The target was a DUF5716 family protein from Clostridiaceae, possibly a single domain of it.

Target sequence: MDGLIIGLDLCDAYTRICCHDREKSWSIPTVICKKKDEEAWYIGEEAYAYTLVGEGIIVDKLIKMVRKDGTATLGGTKYEGLDLLKLFLKKIIKLPMEEFFCEEIKELVITMQKVDTKLMDALMHCADSLGIEREKVHIISHTESFVYYVLSQKKGSLGQSGGRI

Starting minibinder sequence: HEEEEEGLSEEERRERQERLRRNLFSYLERIEEENLPDPAIRARGRINEYFKAGLLSKEDYEIARGRIDDFLN

Co-folded model of the target and the binder:
Amino acid sequence: MDGLIIGLDLCDAYTRICCHDREKSWSIPTVICKKKDEEAWYIGEEAYAYTLVGEGIIVDKLIKMVRKDGTATLGGTKYEGLDLLKLFLKKIIKLPMEEFFCEEIKELVITMQKVDTKLMDALMHCADSLGIEREKVHIISHTESFVYYVLSQKKGSLGQSGGRI
Amino acid sequence: HEEEEEGLSEEERRERQERLRRNLFSYLERIEEENLPDPAIRARGRINEYFKAGLLSKEDYEIARGRIDDFLN
């Protein structure tokens, strides 16, 4: 099975996406824009470009919007933060897919500063909307990522003492 | 620092290029079957970059571009 192994570091300022078995990564502003007068969506630098020339309406702080059950009205349609986050993730995941001509995902690891139950549920809904099976998705806080990394490096014997934890 | 002359061996490089080739032609087949012009336009640009970087043979490049150009015509 030759699917992609994708890492996503999700943050309201920038989202970094990488493909684990390739040395390629992208850093994309966590913003989305609906193009004026049509049902077309853009993310990252393209979103800023359309907004700058008055051809689109940008929405930022998508994670915060999900946590606060926020909405945005774009072109007369009301969108929930979850709707916009789904669209953002759908677009950003296409970067490695188009780069490597591969649309199958073997594993998706999402990391972020802080994960609560609401955000966990929202991210699992996003993964479902992308057609990714639940067992292929891992959502980990930055603190858990550090612990997981340390434990995975110490197969067989556990080192001592932690520094200033 | 020159630590490993092999980030990739010649055999590994060939295997990655063959995987790229298989994935590319499978991807183009999907574009054609599902009638996806915007992905085709973006794939055209990516194929040009891979050929320029020496990651696609001239033969594969010409076949892939011919299929994309026919699809978009």

All structures and binding effects here are model predictions, and experiments might show otherwise.

## L20Q+R42I

Binder L20, in helix 1, lay against target F101, while R42, in helix 2, formed a salt bridge with target E98. Together, the substitutions greatly diminished predicted binding, and no reliable binding mode emerged. Placing a polar amide beside an aromatic ring and removing a charge pair could both have contributed.

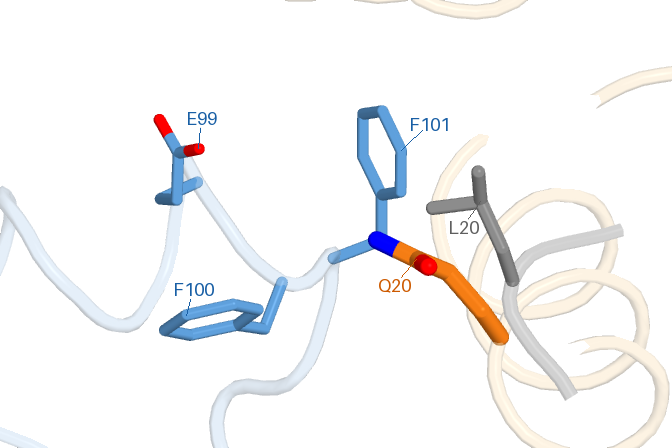
L20Q near target E99, F100 and F101, with the old side chain in gray, the new one in orange and target residues in blue. Only one of the repeated predictions is pictured each time, with dashes for its possible hydrogen bonds; the text follows the consensus of the predictions, so the two can differ.

## R42I

The salt-bridge partner of target E98 was next replaced on its own. For the R42I variant, computed affinity declined. Isoleucine still touched E98, and binder I47 gained contact with target F101, but these nonpolar contacts apparently could not replace the charge pair. The decline was smaller than with L20Q+R42I, suggesting that L20Q had added to that loss.

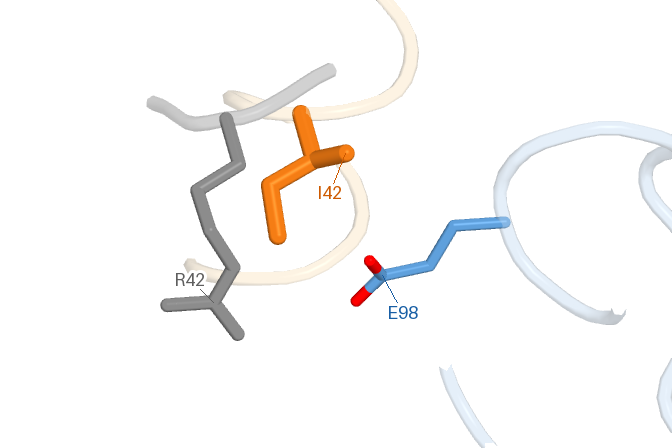
R42I beside target E98.

## Y27W+D70A

Binder Y27, in helix 1, rested on target F101 and E103; D70, in helix 3, had no persistent target contact. The variant's predicted affinity was higher than the parent's, and it became the new parent. W27 kept the tyrosine's contacts and also reached target M97, E98 and C102, whereas A70 stayed out of contact. Broader coverage by the indole ring was the likely explanation, although neither substitution was tested alone.

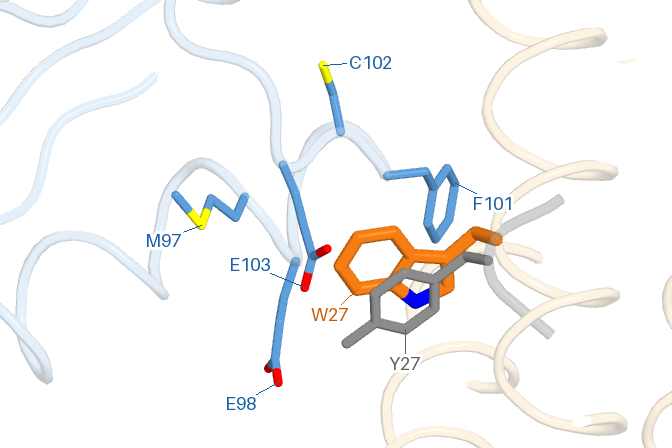
Y27W with target M97, E98, F101, C102 and E103.

## L24Y+Y50E

Binder L24 (helix 1) and Y50 (helix 2) both contacted target F101, and Y50 also hydrogen-bonded to the backbone of target E99. The modelled effect of the pair was strongly unfavorable, leaving the complex without a well-defined arrangement. Tyrosine may have crowded F101, while glutamate removed a ring and brought negative charge toward E99.

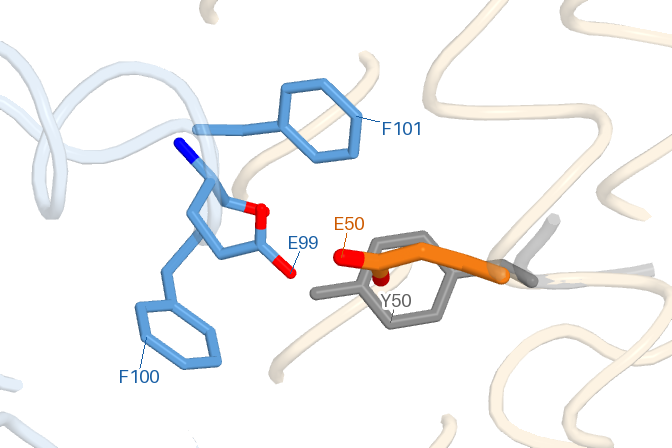
Y50E superimposed on the parent's pose, with target E99, F100 and F101.

## R46K

Binder R46, in helix 2, lay against target E99 and F101 and formed a salt bridge with E99. Lysine enhanced predicted binding and was carried forward. It made the same contacts, so these did not explain the gain; its slimmer cationic tip may simply have fitted better.

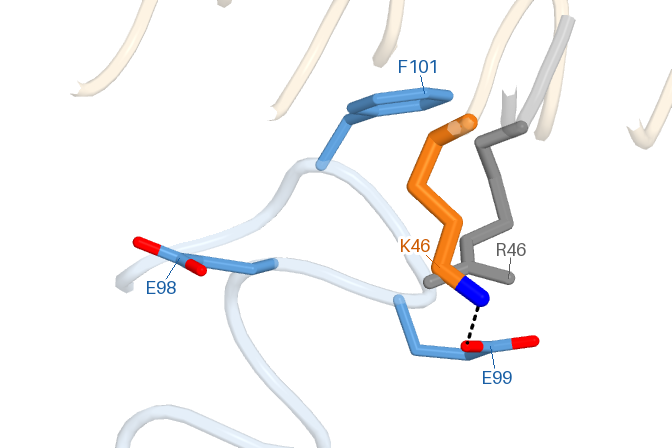
R46K with target E98, E99 and F101.

## R16V+A43R

Binder R16, in helix 1, grazed target D21 and E23, and A43, in helix 2, only brushed target F101. For this variant, computed affinity fell sharply, and the binder could not be placed with confidence. Valine removed a positive charge near acidic residues, and arginine may have been too large for the space beside F101.

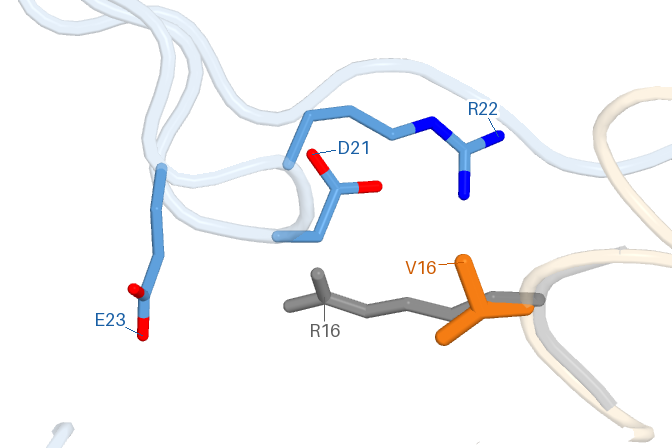
R16V superimposed on the parent's pose, with target D21, R22 and E23.

## L20F

The substitution exchanged the binder leucine lying against target F101 for an aromatic residue. The variant's predicted affinity was far lower than the parent's. F20 still touched F101, so lost contact was not the explanation. A rigid, bulky ring perhaps fitted this space less well than an aliphatic chain.

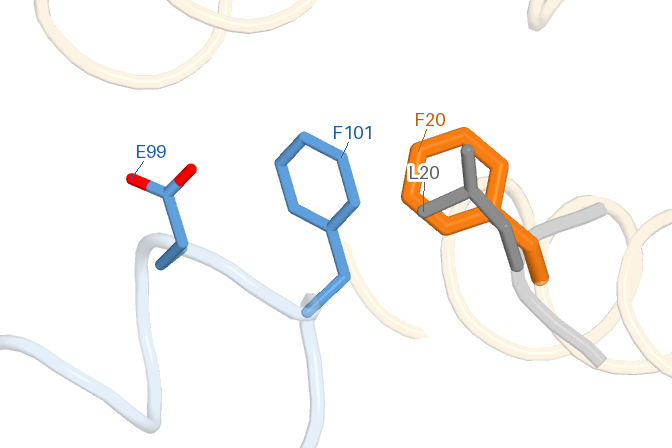
L20F with target E99 and F101.

## R19N

In the current parent, binder R19, in helix 1, formed a salt bridge with target D2. The modelled effect of asparagine was unfavorable. The binder shifted, and N19 touched target M1 instead. The shorter side chain apparently gave up the D2 contact without an adequate replacement.

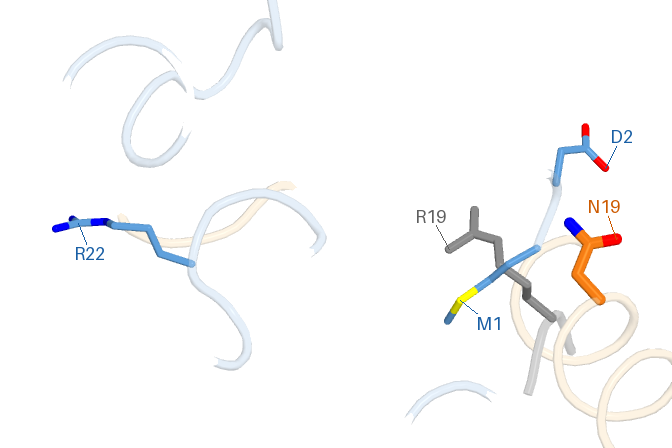
R19N with target M1, D2 and R22.

## R19E+Y50H

Binder R19 paired with target D2, while Y50 contacted target F101 and the E99 backbone. The two substitutions enhanced predicted binding, and both entered the parent.

The binder repositioned. E19 lay against D2 despite their like charges and hydrogen-bonded to the backbone of target G3. H50 kept the E99 backbone bond and F101 contact and, like binder L20, now reached target F100. These gains may have outweighed the costs: binder W27 left target M97, R30 lost its salt bridge with target E103, and binder E49 approached the similarly charged E99. Neither substitution could be credited separately.

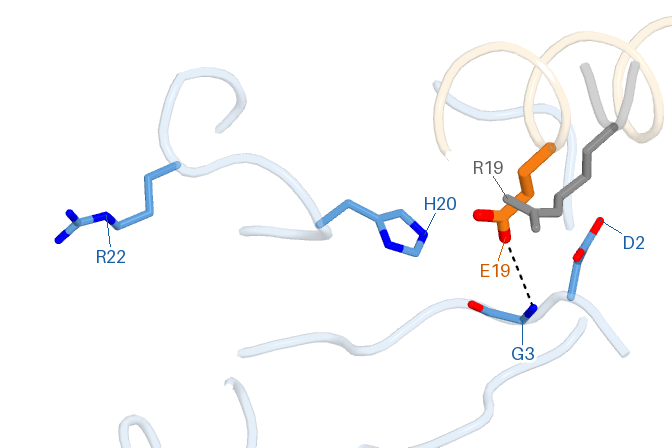
R19E with target D2, G3, H20 and R22.

## R30N+K46R

Binder R30, in helix 1, now only skimmed target E103, and K46 paired with target E99 and touched F101. For this variant, computed affinity declined steeply. N30 made no lasting contact. R46 formed salt bridges with both E98 and E99, and binder A43 and I47 met F101, but the pose shifted and W27 lost target E98, C102 and E103. The extra charge pair seemingly did not compensate, consistent with the earlier preference for lysine, though R30N may also have contributed.

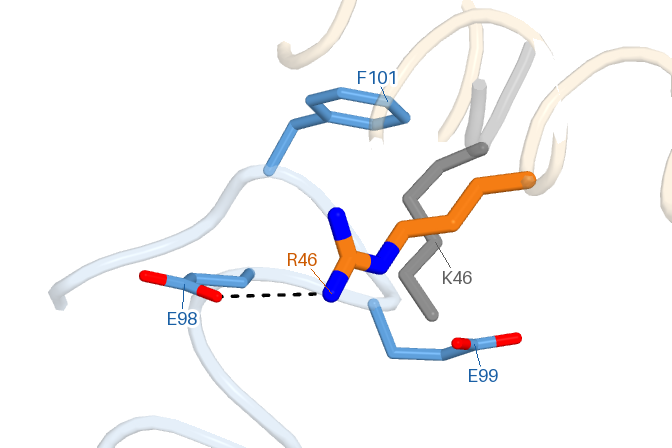
K46R with target E98, E99 and F101.

## N23K+L24F

Binder N23 and L24, neighbors in helix 1, both rested on target F101. Relative to the parent, the variant's predicted affinity was much lower, with no dependable docking geometry. Both replacements were larger and may have overfilled the space around F101.

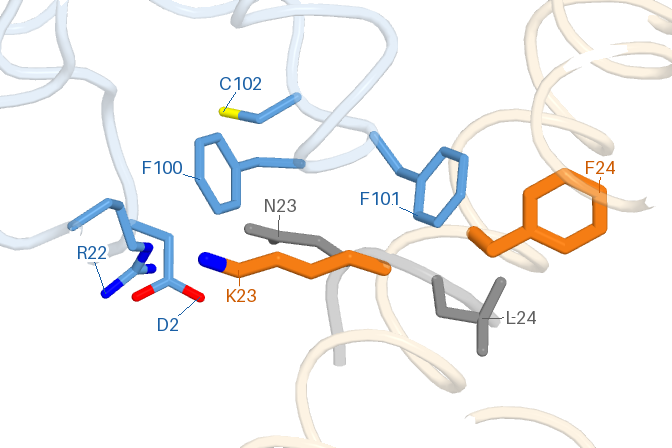
N23K+L24F with target D2, R22, F100, F101 and C102.

## E19H+W27Y

Binder E19 contacted target D2 and the G3 backbone, while W27 spanned target E98, F101, C102 and E103. The modelled effect was unfavorable. H19 had no stable contact, and Y27 reached only F101 and E103. In the shifted pose, binder R30 regained its salt bridge with E103 and I47 met F101, but L20 left F100 and R16 lost a salt bridge with target D21. Reduced contact at either substituted position could have explained the decline.

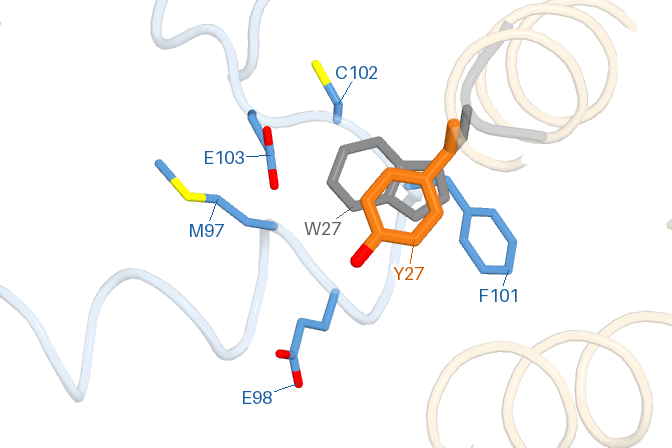
W27Y with target M97, E98, F101, C102 and E103.

## E49M+H50N

In helix 2, binder E49 sat near the like charge of target E99, and H50 bonded to the E99 backbone while contacting target F100 and F101. The substitutions diminished predicted binding. M49 only grazed target K24 and E99; N50 kept the hydrogen bond but lost both phenylalanines. Losing the ring's packing probably outweighed any relief of charge repulsion.

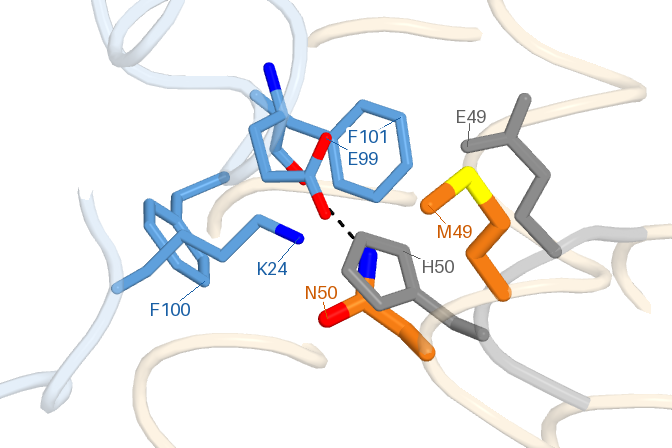
E49M+H50N with target K24, E99, F100 and F101.

## E15A

Binder E15, in helix 1, had no persistent target contact. For the E15A variant, computed affinity held roughly steady, and the parent was retained. Alanine likewise made no contact. The hydrogen bond from binder E19 to target G3 disappeared, suggesting that this bond was not essential.

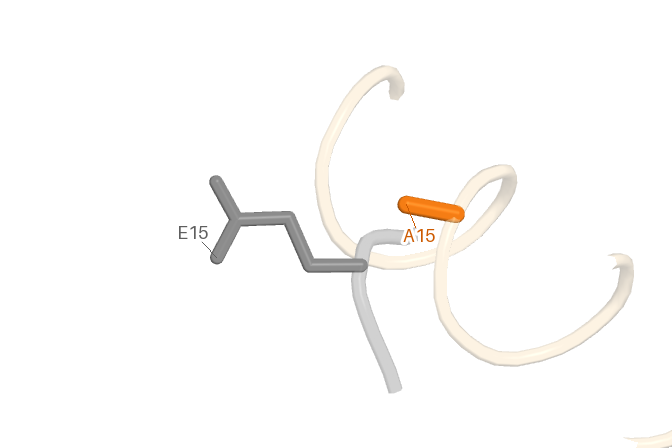
E15A, with no target residue close enough to be drawn.

## E19A+K46Y

Binder E19 touched target D2 and G3, and K46 engaged target E99 and F101. The variant's predicted affinity was far below the parent's, and its placement on the target was uncertain. Tyrosine could not form the E99 salt bridge, and alanine was probably too short to reach D2; either could have mattered.

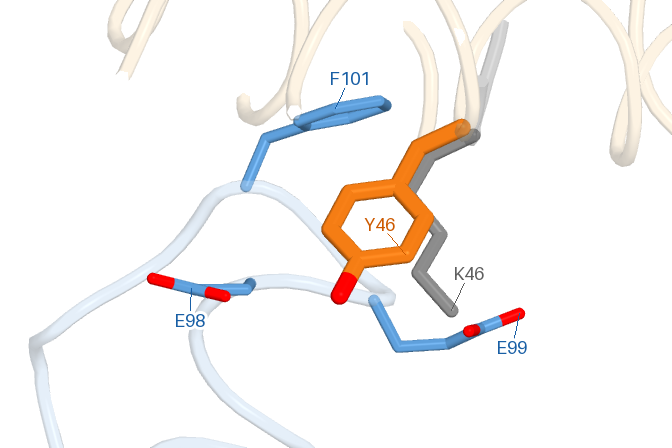
K46Y superimposed on the parent's pose, with target E98, E99 and F101.

## E33R

Binder E33, in helix 1, made no lasting contact with the target. The charge reversal had essentially no modelled effect on binding and was not kept. Although the pose shifted, R33 also found no partner, suggesting that added positive charge offered little away from the interface.

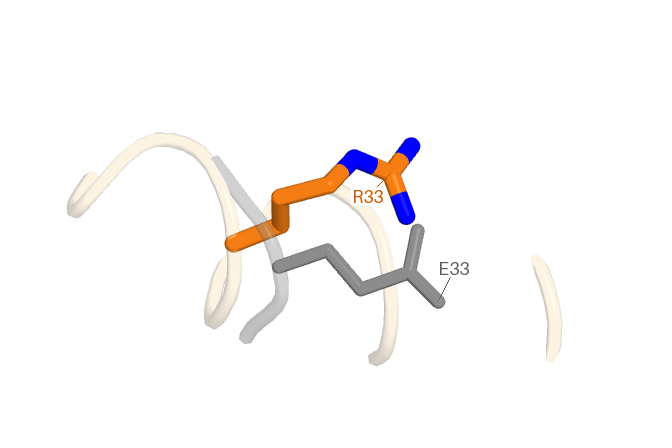
E33R, with no target residue close enough to be drawn.

## E2H+L20M

Binder E2, in a loop, had no stable target contact, whereas L20 lay against target F100 and F101. Predicted binding was largely unaffected, and the parent was retained. H2 remained out of contact, and M20 touched only F101. As the binder shifted, H50 gained packing against target E99, while the R16 salt bridge to target D21 and the E19 bond to target G3 were lost. Flexible, nonpolar methionine seemed an acceptable substitute for leucine, unlike phenylalanine.

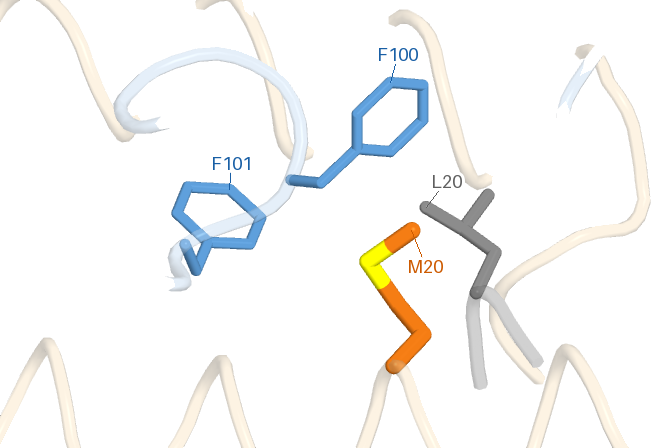
L20M with target F100 and F101.

## Final design and target preferences

The best design carried R19E+Y27W+R46K+Y50H+D70A. It ranked far above the starting design in predicted binding, with a confidently modelled interface.

Final sequence: HEEEEEGLSEEERRERQEELRRNLFSWLERIEEENLPDPAIRARGKINEHFKAGLLSKEDYEIARGRIDAFLN

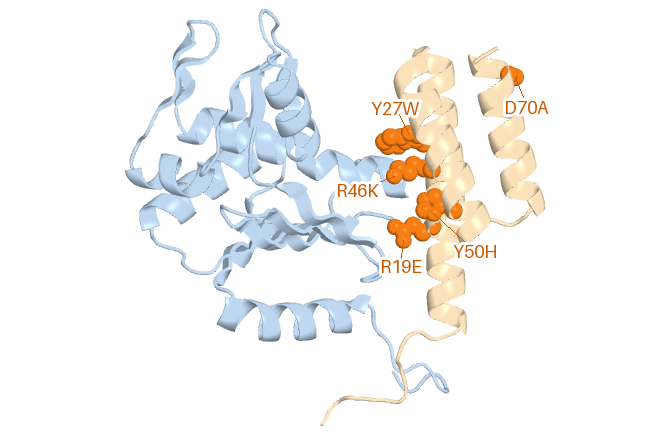
The final complex, with the target in pale blue, the binder in pale orange and side chains differing from the start as orange spheres.

The predictions favored a close fit around target F101, provided by binder L20, N23, L24, W27, K46 and H50. Position 20 suited an aliphatic chain, leucine or apparently methionine. The best design had tryptophan at 27, spanning target E98, F101, C102 and E103, and histidine at 50, combining a bond to the E99 backbone with packing on F100 and F101. Support for both came from paired substitutions.

The acidic residues beside F101 favored cationic partners: binder R42 for target E98, and lysine rather than arginine at 46 for target E99. At the periphery, binder R16 and R22 paired with target D21 and D2, respectively. Position 19 seemed to suit a side chain long enough to reach D2, with either charge tolerated. Substitutions at binder positions 2, 15 and 33, which lacked target contacts, appeared to matter little.

The predictions argued against phenylalanine at 20 and against removing the positive charge at 42. Less directly, they disfavored polar glutamine at 20, larger residues at 23, 24 or 43, an uncharged residue at 46, and loss of the ring at 50.